Nanobody variants against an S24/S26 family peptidase

The target is an S24/S26 family peptidase from Aureispira, possibly a single domain of it: MNNLAFYIQGNSMAPTISNGDMVICRELEPFESIEENELYAIITTSGIVMVKRIQKVRRNGNSQIIQLKLADDNQPEKSAFKIPTCNIRTLLKVEEKLTATA

The starting nanobody, numbered sequentially along the chain, is: QVKLEESGGGLVQAGGSLRLSCAASERNSNLAAMAWFRQAPGAEREFVAVIDWSTGRTYYADSVKGRFTISRDNAKVTVYLQMNNLKREDTAVYFCAVIIRTNLYGNLVFDVYWGQGTQVTVSS

Computed backbone of the complex, before any changes:
Amino acid sequence: MNNLAFYIQGNSMAPTISNGDMVICRELEPFESIEENELYAIITTSGIVMVKRIQKVRRNGNSQIIQLKLADDNQPEKSAFKIPTCNIRTLLKVEEKLTATA
Amino acid sequence: QVKLEESGGGLVQAGGSLRLSCAASERNSNLAAMAWFRQAPGAEREFVAVIDWSTGRTYYADSVKGRFTISRDNAKVTVYLQMNNLKREDTAVYFCAVIIRTNLYGNLVFDVYWGQGTQVTVSS
């Protein structure tokens, strides 16, 4: 099982994750369910890497996940936005935080 | 693939000391850092300490500052954790992690490899 890690730039996920922290993430297993209100790293089809809290998972009539509602922890109500799953290349569960600030 | 071998765990009385070691199999011009995490029974794994491999700078979780010291031996590709003044809450499986730079996504992404863990038990 391979983990990937990212340094976090900015304070959108404060106080949960601070600028300069590293997050260690696991790529989801096939058919693994997505847990609402948990932290995920998202790599978009355009190559943007971000860490957000998934507030809501939307499914179609065949129980396929088609959309995620994402939010920043620093302003969860005001930051929320939706992304269709077809724009997501890779979804990873955030499992660990490494605090690297002095 | 990087293989990690931890050692040095064991049973110790509160107030005592232990020194953990973790050796990486090597070949790592891309080695960015080595770190220690721990997992107590029934708890999530938590960060303990990290050492930046190029600079030697160290960072610690608040719960261990002043008691634990992370250090390295560059030639042996080995990280150590000196644990002093151990407390019962330090009882956990301690995991070594090695953090490797990649070329993915504009160099924003690191690979992480975990050791098997070594048990530390602090008795009253």
């Amino acid at each position: 099982m391979n983990n990937l890690a990212f340094y976090i730039q900015g304070n959108s996920m404060a106080p949960t994750i601070s600028n300069g922290d590293m997050v260690i993430c696991r790529e989801l297993e096939p058919f693994e369910s997505i847990e609402e209100n948990e932290l995920y790293a998202i790599i978009t089809t355009s190559g943007i890497v971000m860490v957000k809290r998934i507030q809501k998972v939307r499914r179609n009539g065949n129980s396929q996940i088609i959309q995620l509602k994402l939010a920043d922890d620093n302003q969860p109500e005001k930051s929320a936005f939706k992304i269709p799953t077809c724009n997501i290349r890779t979804l990873l569960k955030v499992e660990e935080k490494l605090t690297a600030t002095a | 693939q990087v293989k990690l071998e931890e050692s040095g765990g064991g049973l110790v009385q509160a107030g005592g000391s232990l020194r953990l070691s973790c050796a990486a199999s090597e070949r790592n011009s891309n080695l960015a850092a080595m770190a220690w995490f721990r997992q107590a029974p029934g708890a999530e794994r938590e960060f303990v300490a990290v050492i930046d491999w190029s600079t030697g700078r160290t960072y610690y979780a608040d719960s261990v500052k002043g008691r634990f010291t992370i250090s390295r031996d560059n030639a042996k590709v080995t990280v150590y954790l000196q644990m002093n003044n151990l407390k019962r809450e330090d009882t956990a499986v301690y995991f070594c992690a090695v953090i490797i730079r990649t070329n993915l996504y504009g160099n924003l992404v690191f690979d992480v490899y975990w050791g098997q863990g070594t048990q530390v038990t602090v008795s009253s």

All structures and binding effects here are model predictions, and experiments might show something different.

The first variant changes phenylalanine 110 to proline in the binder's CDR3. Phe110 forms a backbone hydrogen bond with target Ala5, and its ring lies against Ala5, Tyr7 and Met22. The predicted effect is strongly negative, and no reliable complex emerges. Proline lacks both the aromatic ring and a backbone NH, so it probably disrupts side-chain packing and strand pairing together.

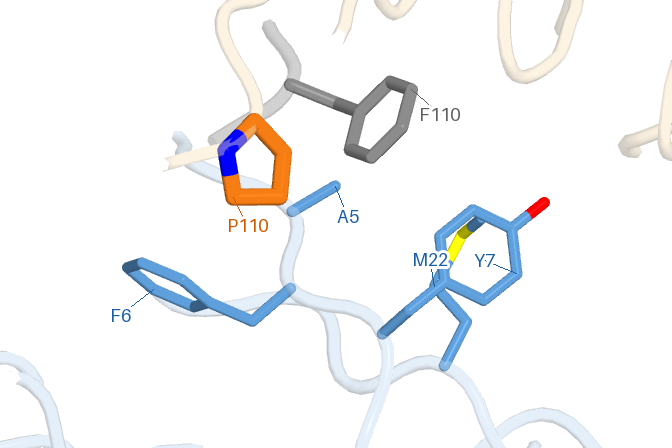
Phenylalanine 110 to proline, with the old side chain in gray, the new one in orange, and target Ala5, Phe6, Tyr7 and Met22 in blue. Only one of the repeated predictions is pictured each time, with dashes for its possible hydrogen bonds; some don't hold up in repeat predictions, and the text doesn't count them.

Nearby in CDR3, valine 112 to lysine replaces a residue that pairs its backbone with target Asn3 and rests on Ile24. This is predicted to impair binding severely. The binder's placement becomes uncertain, plausibly because a long, charged side chain fits poorly against the nonpolar Ile24.

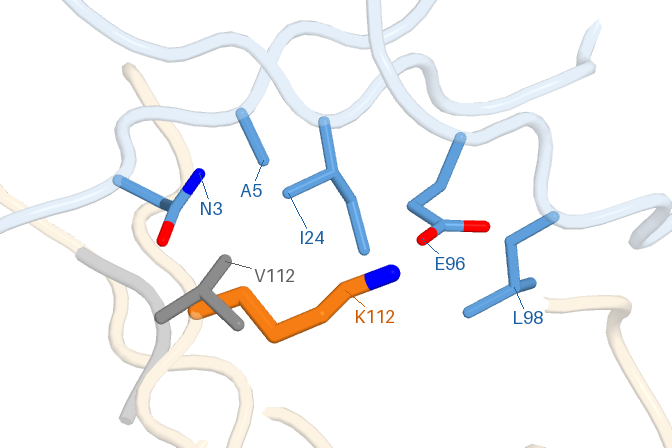
Valine 112 to lysine, overlaid on the baseline pose, with target Asn3, Ala5, Ile24, Glu96 and Leu98.

Tyrosine 105 to tryptophan enlarges a CDR3 ring that contacts target Ile43 and Val49. The predicted effect is negative. Without a dependable pose the cause is unclear, though the bulkier indole may not fit where the tyrosine does.

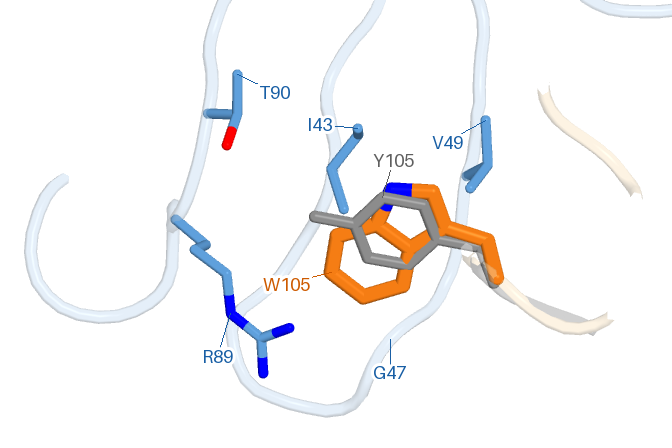
Tyrosine 105 to tryptophan, with target Ile43, Gly47, Val49, Arg89 and Thr90.

In CDR2, aspartate 52 to asparagine neutralizes a residue with no consistent target contact. The mutation is predicted to impair binding greatly and leaves the docking unresolved. Contacts do not explain this; Asp52 might help shape the binder's own loops.

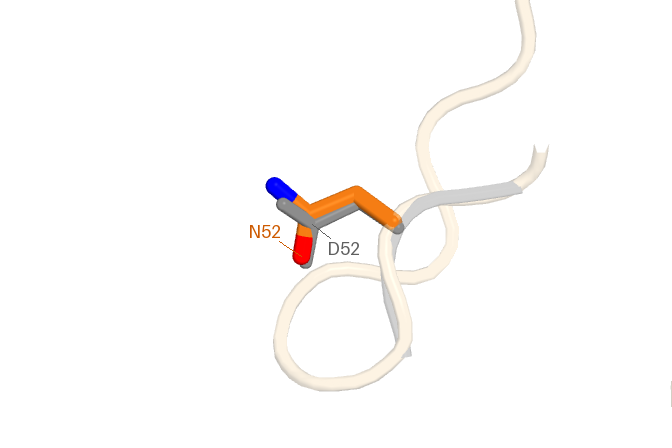
Aspartate 52 to asparagine, overlaid on the baseline pose, with no target residue close enough to show.

Tyrosine 59 to aspartate, also in CDR2, alters the residue lying along the target's tail at Ala100, Thr101 and Ala102. Its predicted effect is negative, with no trustworthy pose. A short, charged side chain may be a poor partner for these small, largely nonpolar residues.

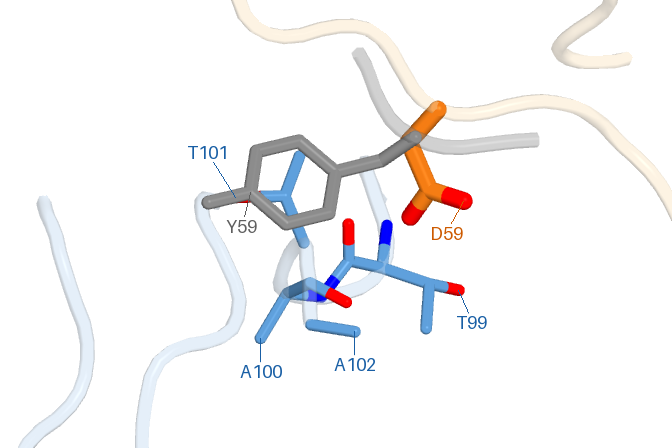
Tyrosine 59 to aspartate, with target Thr99, Ala100, Thr101 and Ala102.

Tyrosine 59 to leucine swaps the same tail-contacting ring for an aliphatic group. Predicted binding is essentially unchanged. Leu59 touches only target Thr101, which suggests that the ring's broader coverage is dispensable.

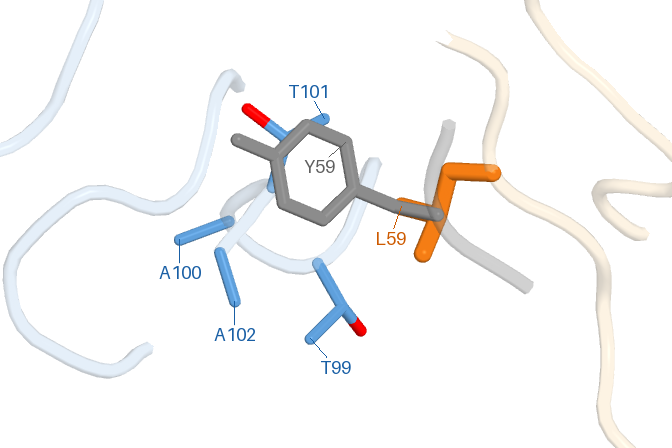
Tyrosine 59 to leucine, with target Thr99, Ala100, Thr101 and Ala102.

In CDR1, leucine 31 to isoleucine reshapes a side chain that has no regular contact with the target. The predicted effect is neutral. Ile31 also stays clear of the interface, as might be expected of so conservative a swap, although binder Tyr59 picks up target Thr99.

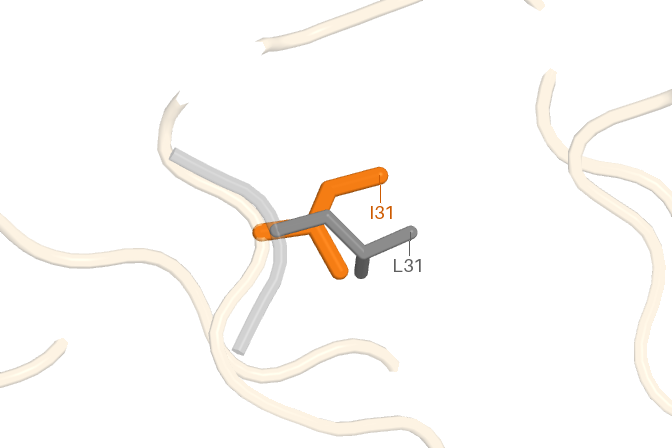
Leucine 31 to isoleucine, with no target residue near enough to draw.

Valine 109 to glutamine puts a polar group where CDR3 meets target Leu4 and Phe6. It is predicted to impair binding, and the complex is no longer well defined. Glutamine is probably too long or too polar for this hydrophobic spot.

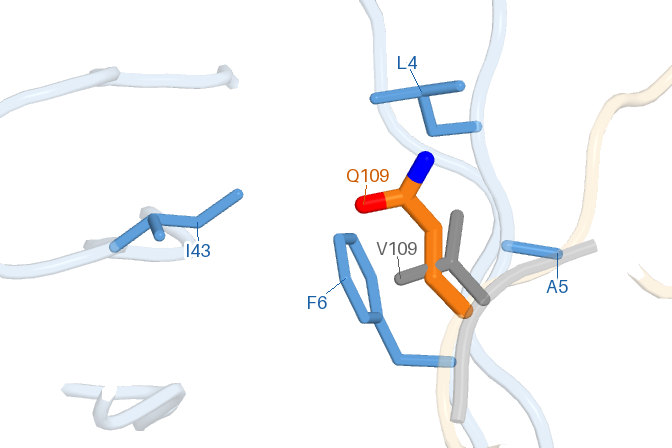
Valine 109 to glutamine, with target Leu4, Ala5, Phe6 and Ile43.

Tyrosine 59 to arginine offers a positive charge in place of the ring on target Ala100 to Ala102. Predicted binding stays about level. Arg59 leans on Ala100 and hydrogen bonds to its backbone. Since leucine and arginine both serve and aspartate does not, this site may just need some reach and no negative charge.

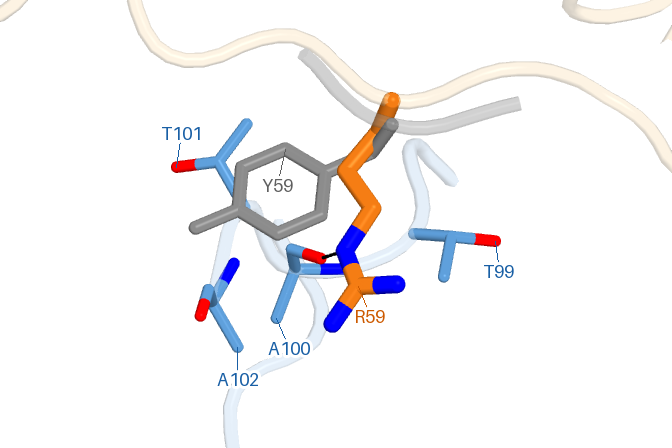
Tyrosine 59 to arginine, with target Thr99, Ala100, Thr101 and Ala102.

Tyrosine 105 to glycine removes the side chain that covers target Ile43 and Val49. The predicted effect is negative, and the binder finds no settled position. Lost packing and a looser loop could both contribute. Together with the tryptophan result, this suggests a preference for a side chain of about tyrosine's size.

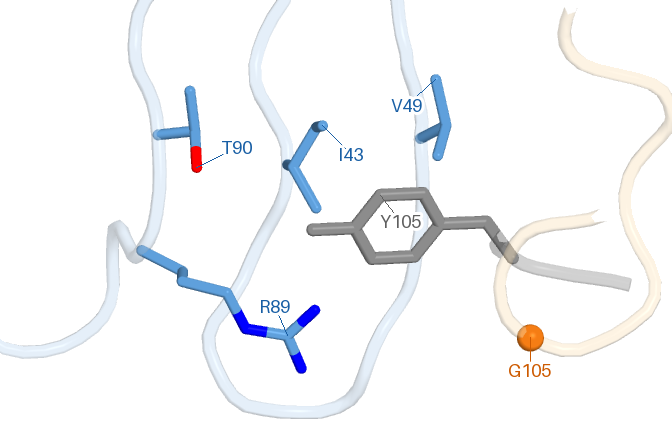
Tyrosine 105 to glycine, with target Ile43, Val49, Arg89 and Thr90.

Alanine 33 to leucine lengthens a CDR1 residue that does not steadily reach the target. This is predicted to improve binding greatly, and the variant becomes the baseline. Leu33 now meets target Met22, which binder Ile99 and Phe110 also contact. It likely fills a gap and extends that hydrophobic cluster.

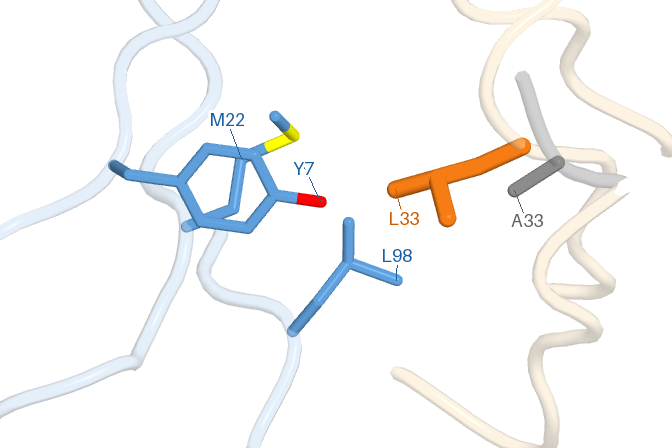
Alanine 33 to leucine, with target Tyr7, Met22 and Leu98.

With Leu33 in place, threonine 102 to isoleucine changes a CDR3 residue lacking any stable target contact. The predicted effect is positive, so Ile102 joins the baseline. It only grazes target Leu4, but the loop's other contacts shift. Binder Asn107 gains a hydrogen bond to the backbone of target Gly47 and contact with Val49, while binder Tyr105 gives up both residues and its hydrogen bond to Arg89. The benefit may come from this rearrangement more than from the isoleucine's own contact.

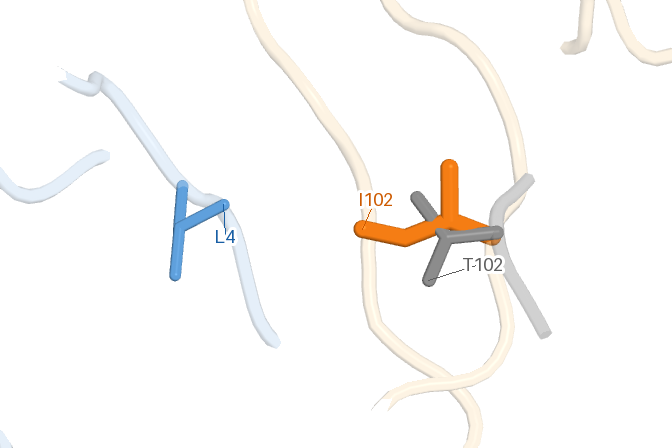
Threonine 102 to isoleucine, with target Leu4.

Leucine 104 to methionine affects a CDR3 side chain in light contact with target Leu4 and Ile43. The mutation is predicted to impair binding. Met104 sits more firmly on Leu4 but leaves Ile43, and binder Val112 loses target Ala5. The flexible, unbranched methionine may support the loop less well.

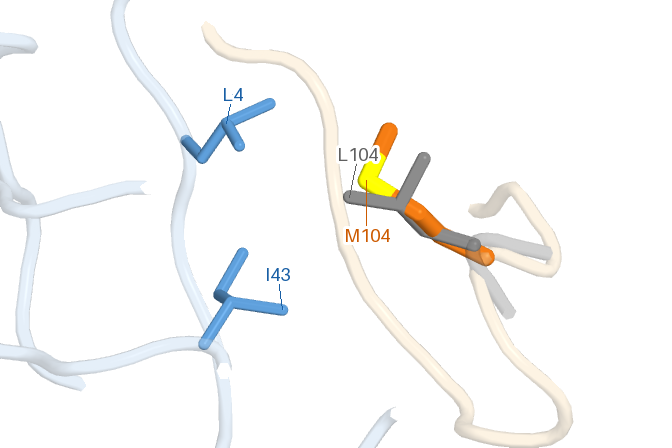
Leucine 104 to methionine, with target Leu4 and Ile43.

Aspartate 52 to asparagine returns on the current baseline, where Asp52 still has no lasting target contact. Again the predicted effect is negative. Asn52 brushes target Ala102, while binder Val112 loses target Ala5 and binder Trp114 loses Glu96. These distant changes fit an indirect role for Asp52, though they do not establish one.

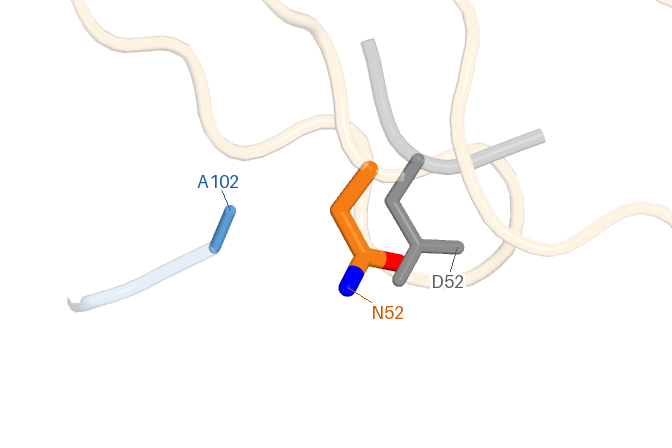
Aspartate 52 to asparagine, with target Ala102.

Aspartate 111 to proline changes a CDR3 residue that only skims target Asn3 and Leu4. It is predicted to impair binding sharply. Pro111 contacts Leu4 and binder Arg45 adds packing on Glu96, but binder Tyr105 leaves target Ile43 and Arg89, and binder Asn107 loses its bond to Gly47. Wedged between the strand-pairing residues 110 and 112, proline probably distorts the loop.

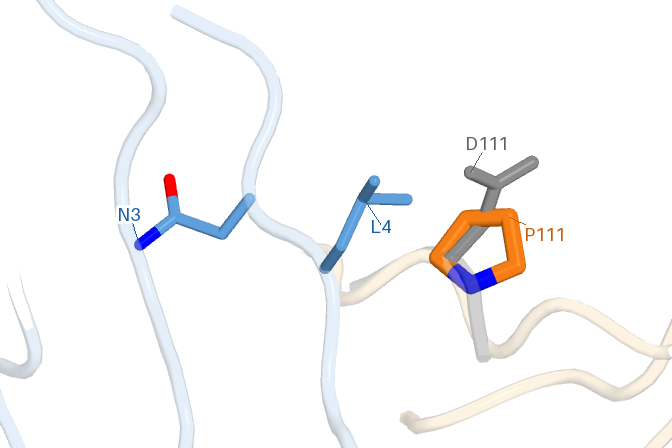
Aspartate 111 to proline, with target Asn3 and Leu4.

Valine 109 to alanine trims the side chain facing target Leu4 and Phe6. The predicted effect is positive, and the mutation is carried forward. Ala109 keeps only Phe6, but binder Leu104 now reaches Phe6 too, Tyr105 regains target Gly47, and Arg45 lies against target Glu96. A smaller residue seems to let the loop settle closer, consistent with the poor result for glutamine.

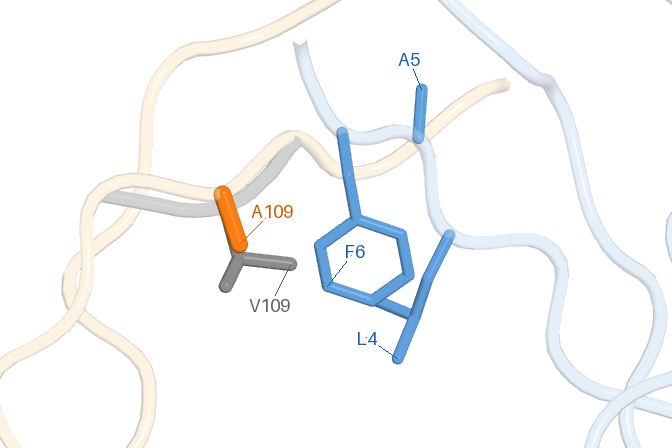
Valine 109 to alanine, with target Leu4, Ala5 and Phe6.

Aspartate 111 to valine removes the charge from the residue that lightly touches target Asn3 and Leu4. There is no appreciable change in predicted binding. Val111 contacts target Asn2. Binder Tyr59 gains target Ala100 and Trp114 hydrogen bonds to Asn3, while Arg45 loses its packing on Glu96 and Val112 loses Ala5. The gains and losses apparently cancel.

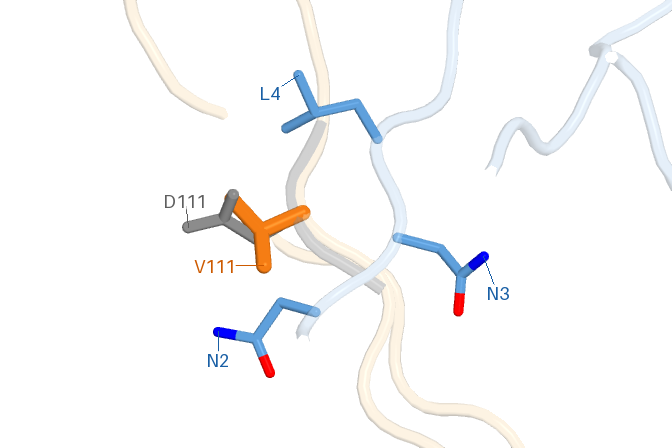
Aspartate 111 to valine, with target Asn2, Asn3 and Leu4.

Aspartate 111 to arginine reverses the charge at that same marginal contact with target Asn3 and Leu4. This is predicted to improve binding and gives a new baseline. Arg111 hydrogen bonds to target Asn2, though binder Val112 again loses Ala5. Because valine makes no difference, the gain likely comes from arginine's reach and hydrogen bonding rather than simply from removing the acid.

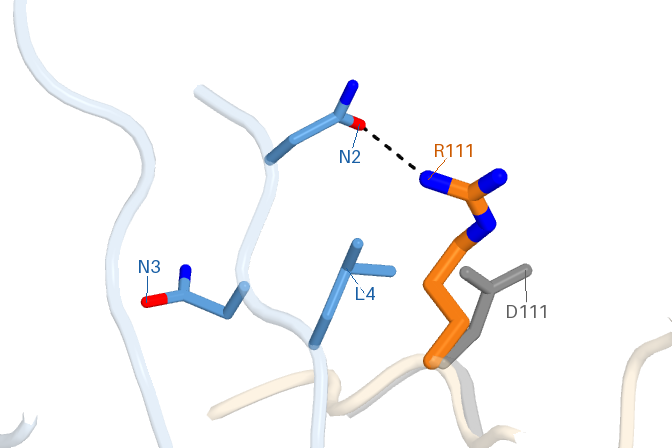
Aspartate 111 to arginine, with target Asn2, Asn3 and Leu4.

Isoleucine 102 to serine puts a small polar group in place of the side chain grazing target Leu4. The predicted effect is negligible, and the baseline keeps Ile102. Ser102 has no steady target contact. Binder Tyr105 trades target Gly47 and Arg89 for Leu4 and a hydrogen bond to Thr90, while binder Leu108 gains Val49 and Leu104 loses Phe6. Position 102 thus seems to influence how the loop lies, without needing to be hydrophobic in this background.

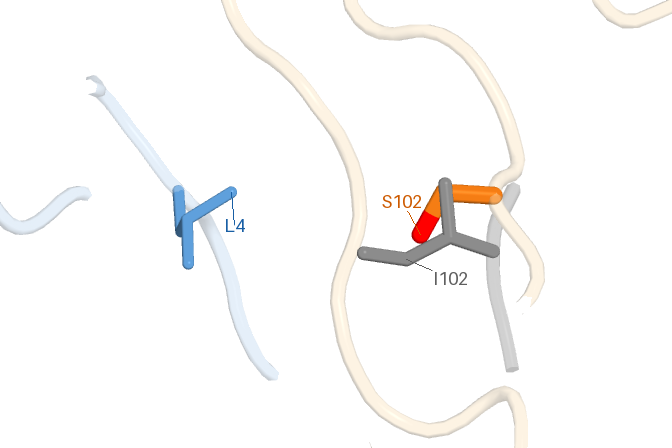
Isoleucine 102 to serine, with target Leu4.

The best design combines alanine 33 to leucine, threonine 102 to isoleucine, valine 109 to alanine and aspartate 111 to arginine. It has a confidently modelled interface and is predicted to bind much better than the starting nanobody. Its sequence is: QVKLEESGGGLVQAGGSLRLSCAASERNSNLALMAWFRQAPGAEREFVAVIDWSTGRTYYADSVKGRFTISRDNAKVTVYLQMNNLKREDTAVYFCAVIIRINLYGNLAFRVYWGQGTQVTVSS

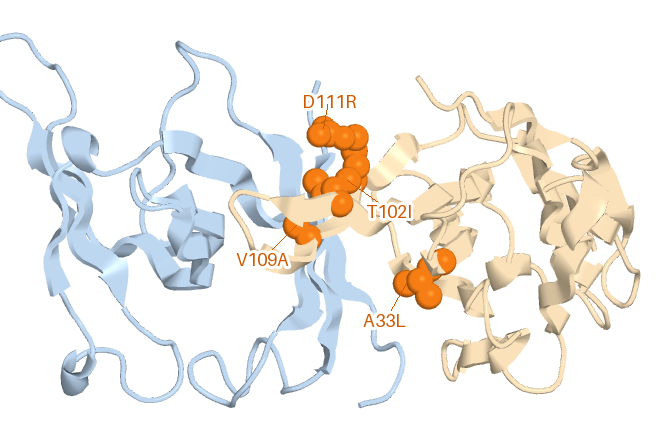
The final complex, with the target in pale blue, the binder in pale orange, and side chains that differ from the start as orange spheres.

Against this target, the predictions favor a CDR3 that pairs its backbone with target Asn3 and Ala5, using a phenylalanine at binder position 110 and a compact nonpolar residue at 112. They also favor hydrophobic cover for target Met22, supplied by binder Leu33, Ile99 and Phe110, with Leu33 bringing the largest predicted gain. Framework residues Phe37, Phe47 and Trp114 cover the surface formed by target Ile24, Glu96 and Leu98, and Arg45 makes a salt bridge with Glu96, although none of these binder positions is varied here.

Elsewhere in CDR3, the preferred choices are leucine at 104 and a small alanine at 109 against target Phe6, tyrosine at 105 against Ile43, and arginine at 111 to reach Asn2, with binder Asn107 bonding to the backbone of Gly47. Binder positions 59 and 102 allow more variety. The predictions argue against proline at 110 or 111, lysine at 112, glutamine at 109, methionine at 104, tryptophan or glycine at 105, and aspartate at 59. They also favor keeping binder Asp52, even though it makes no steady contact with the target.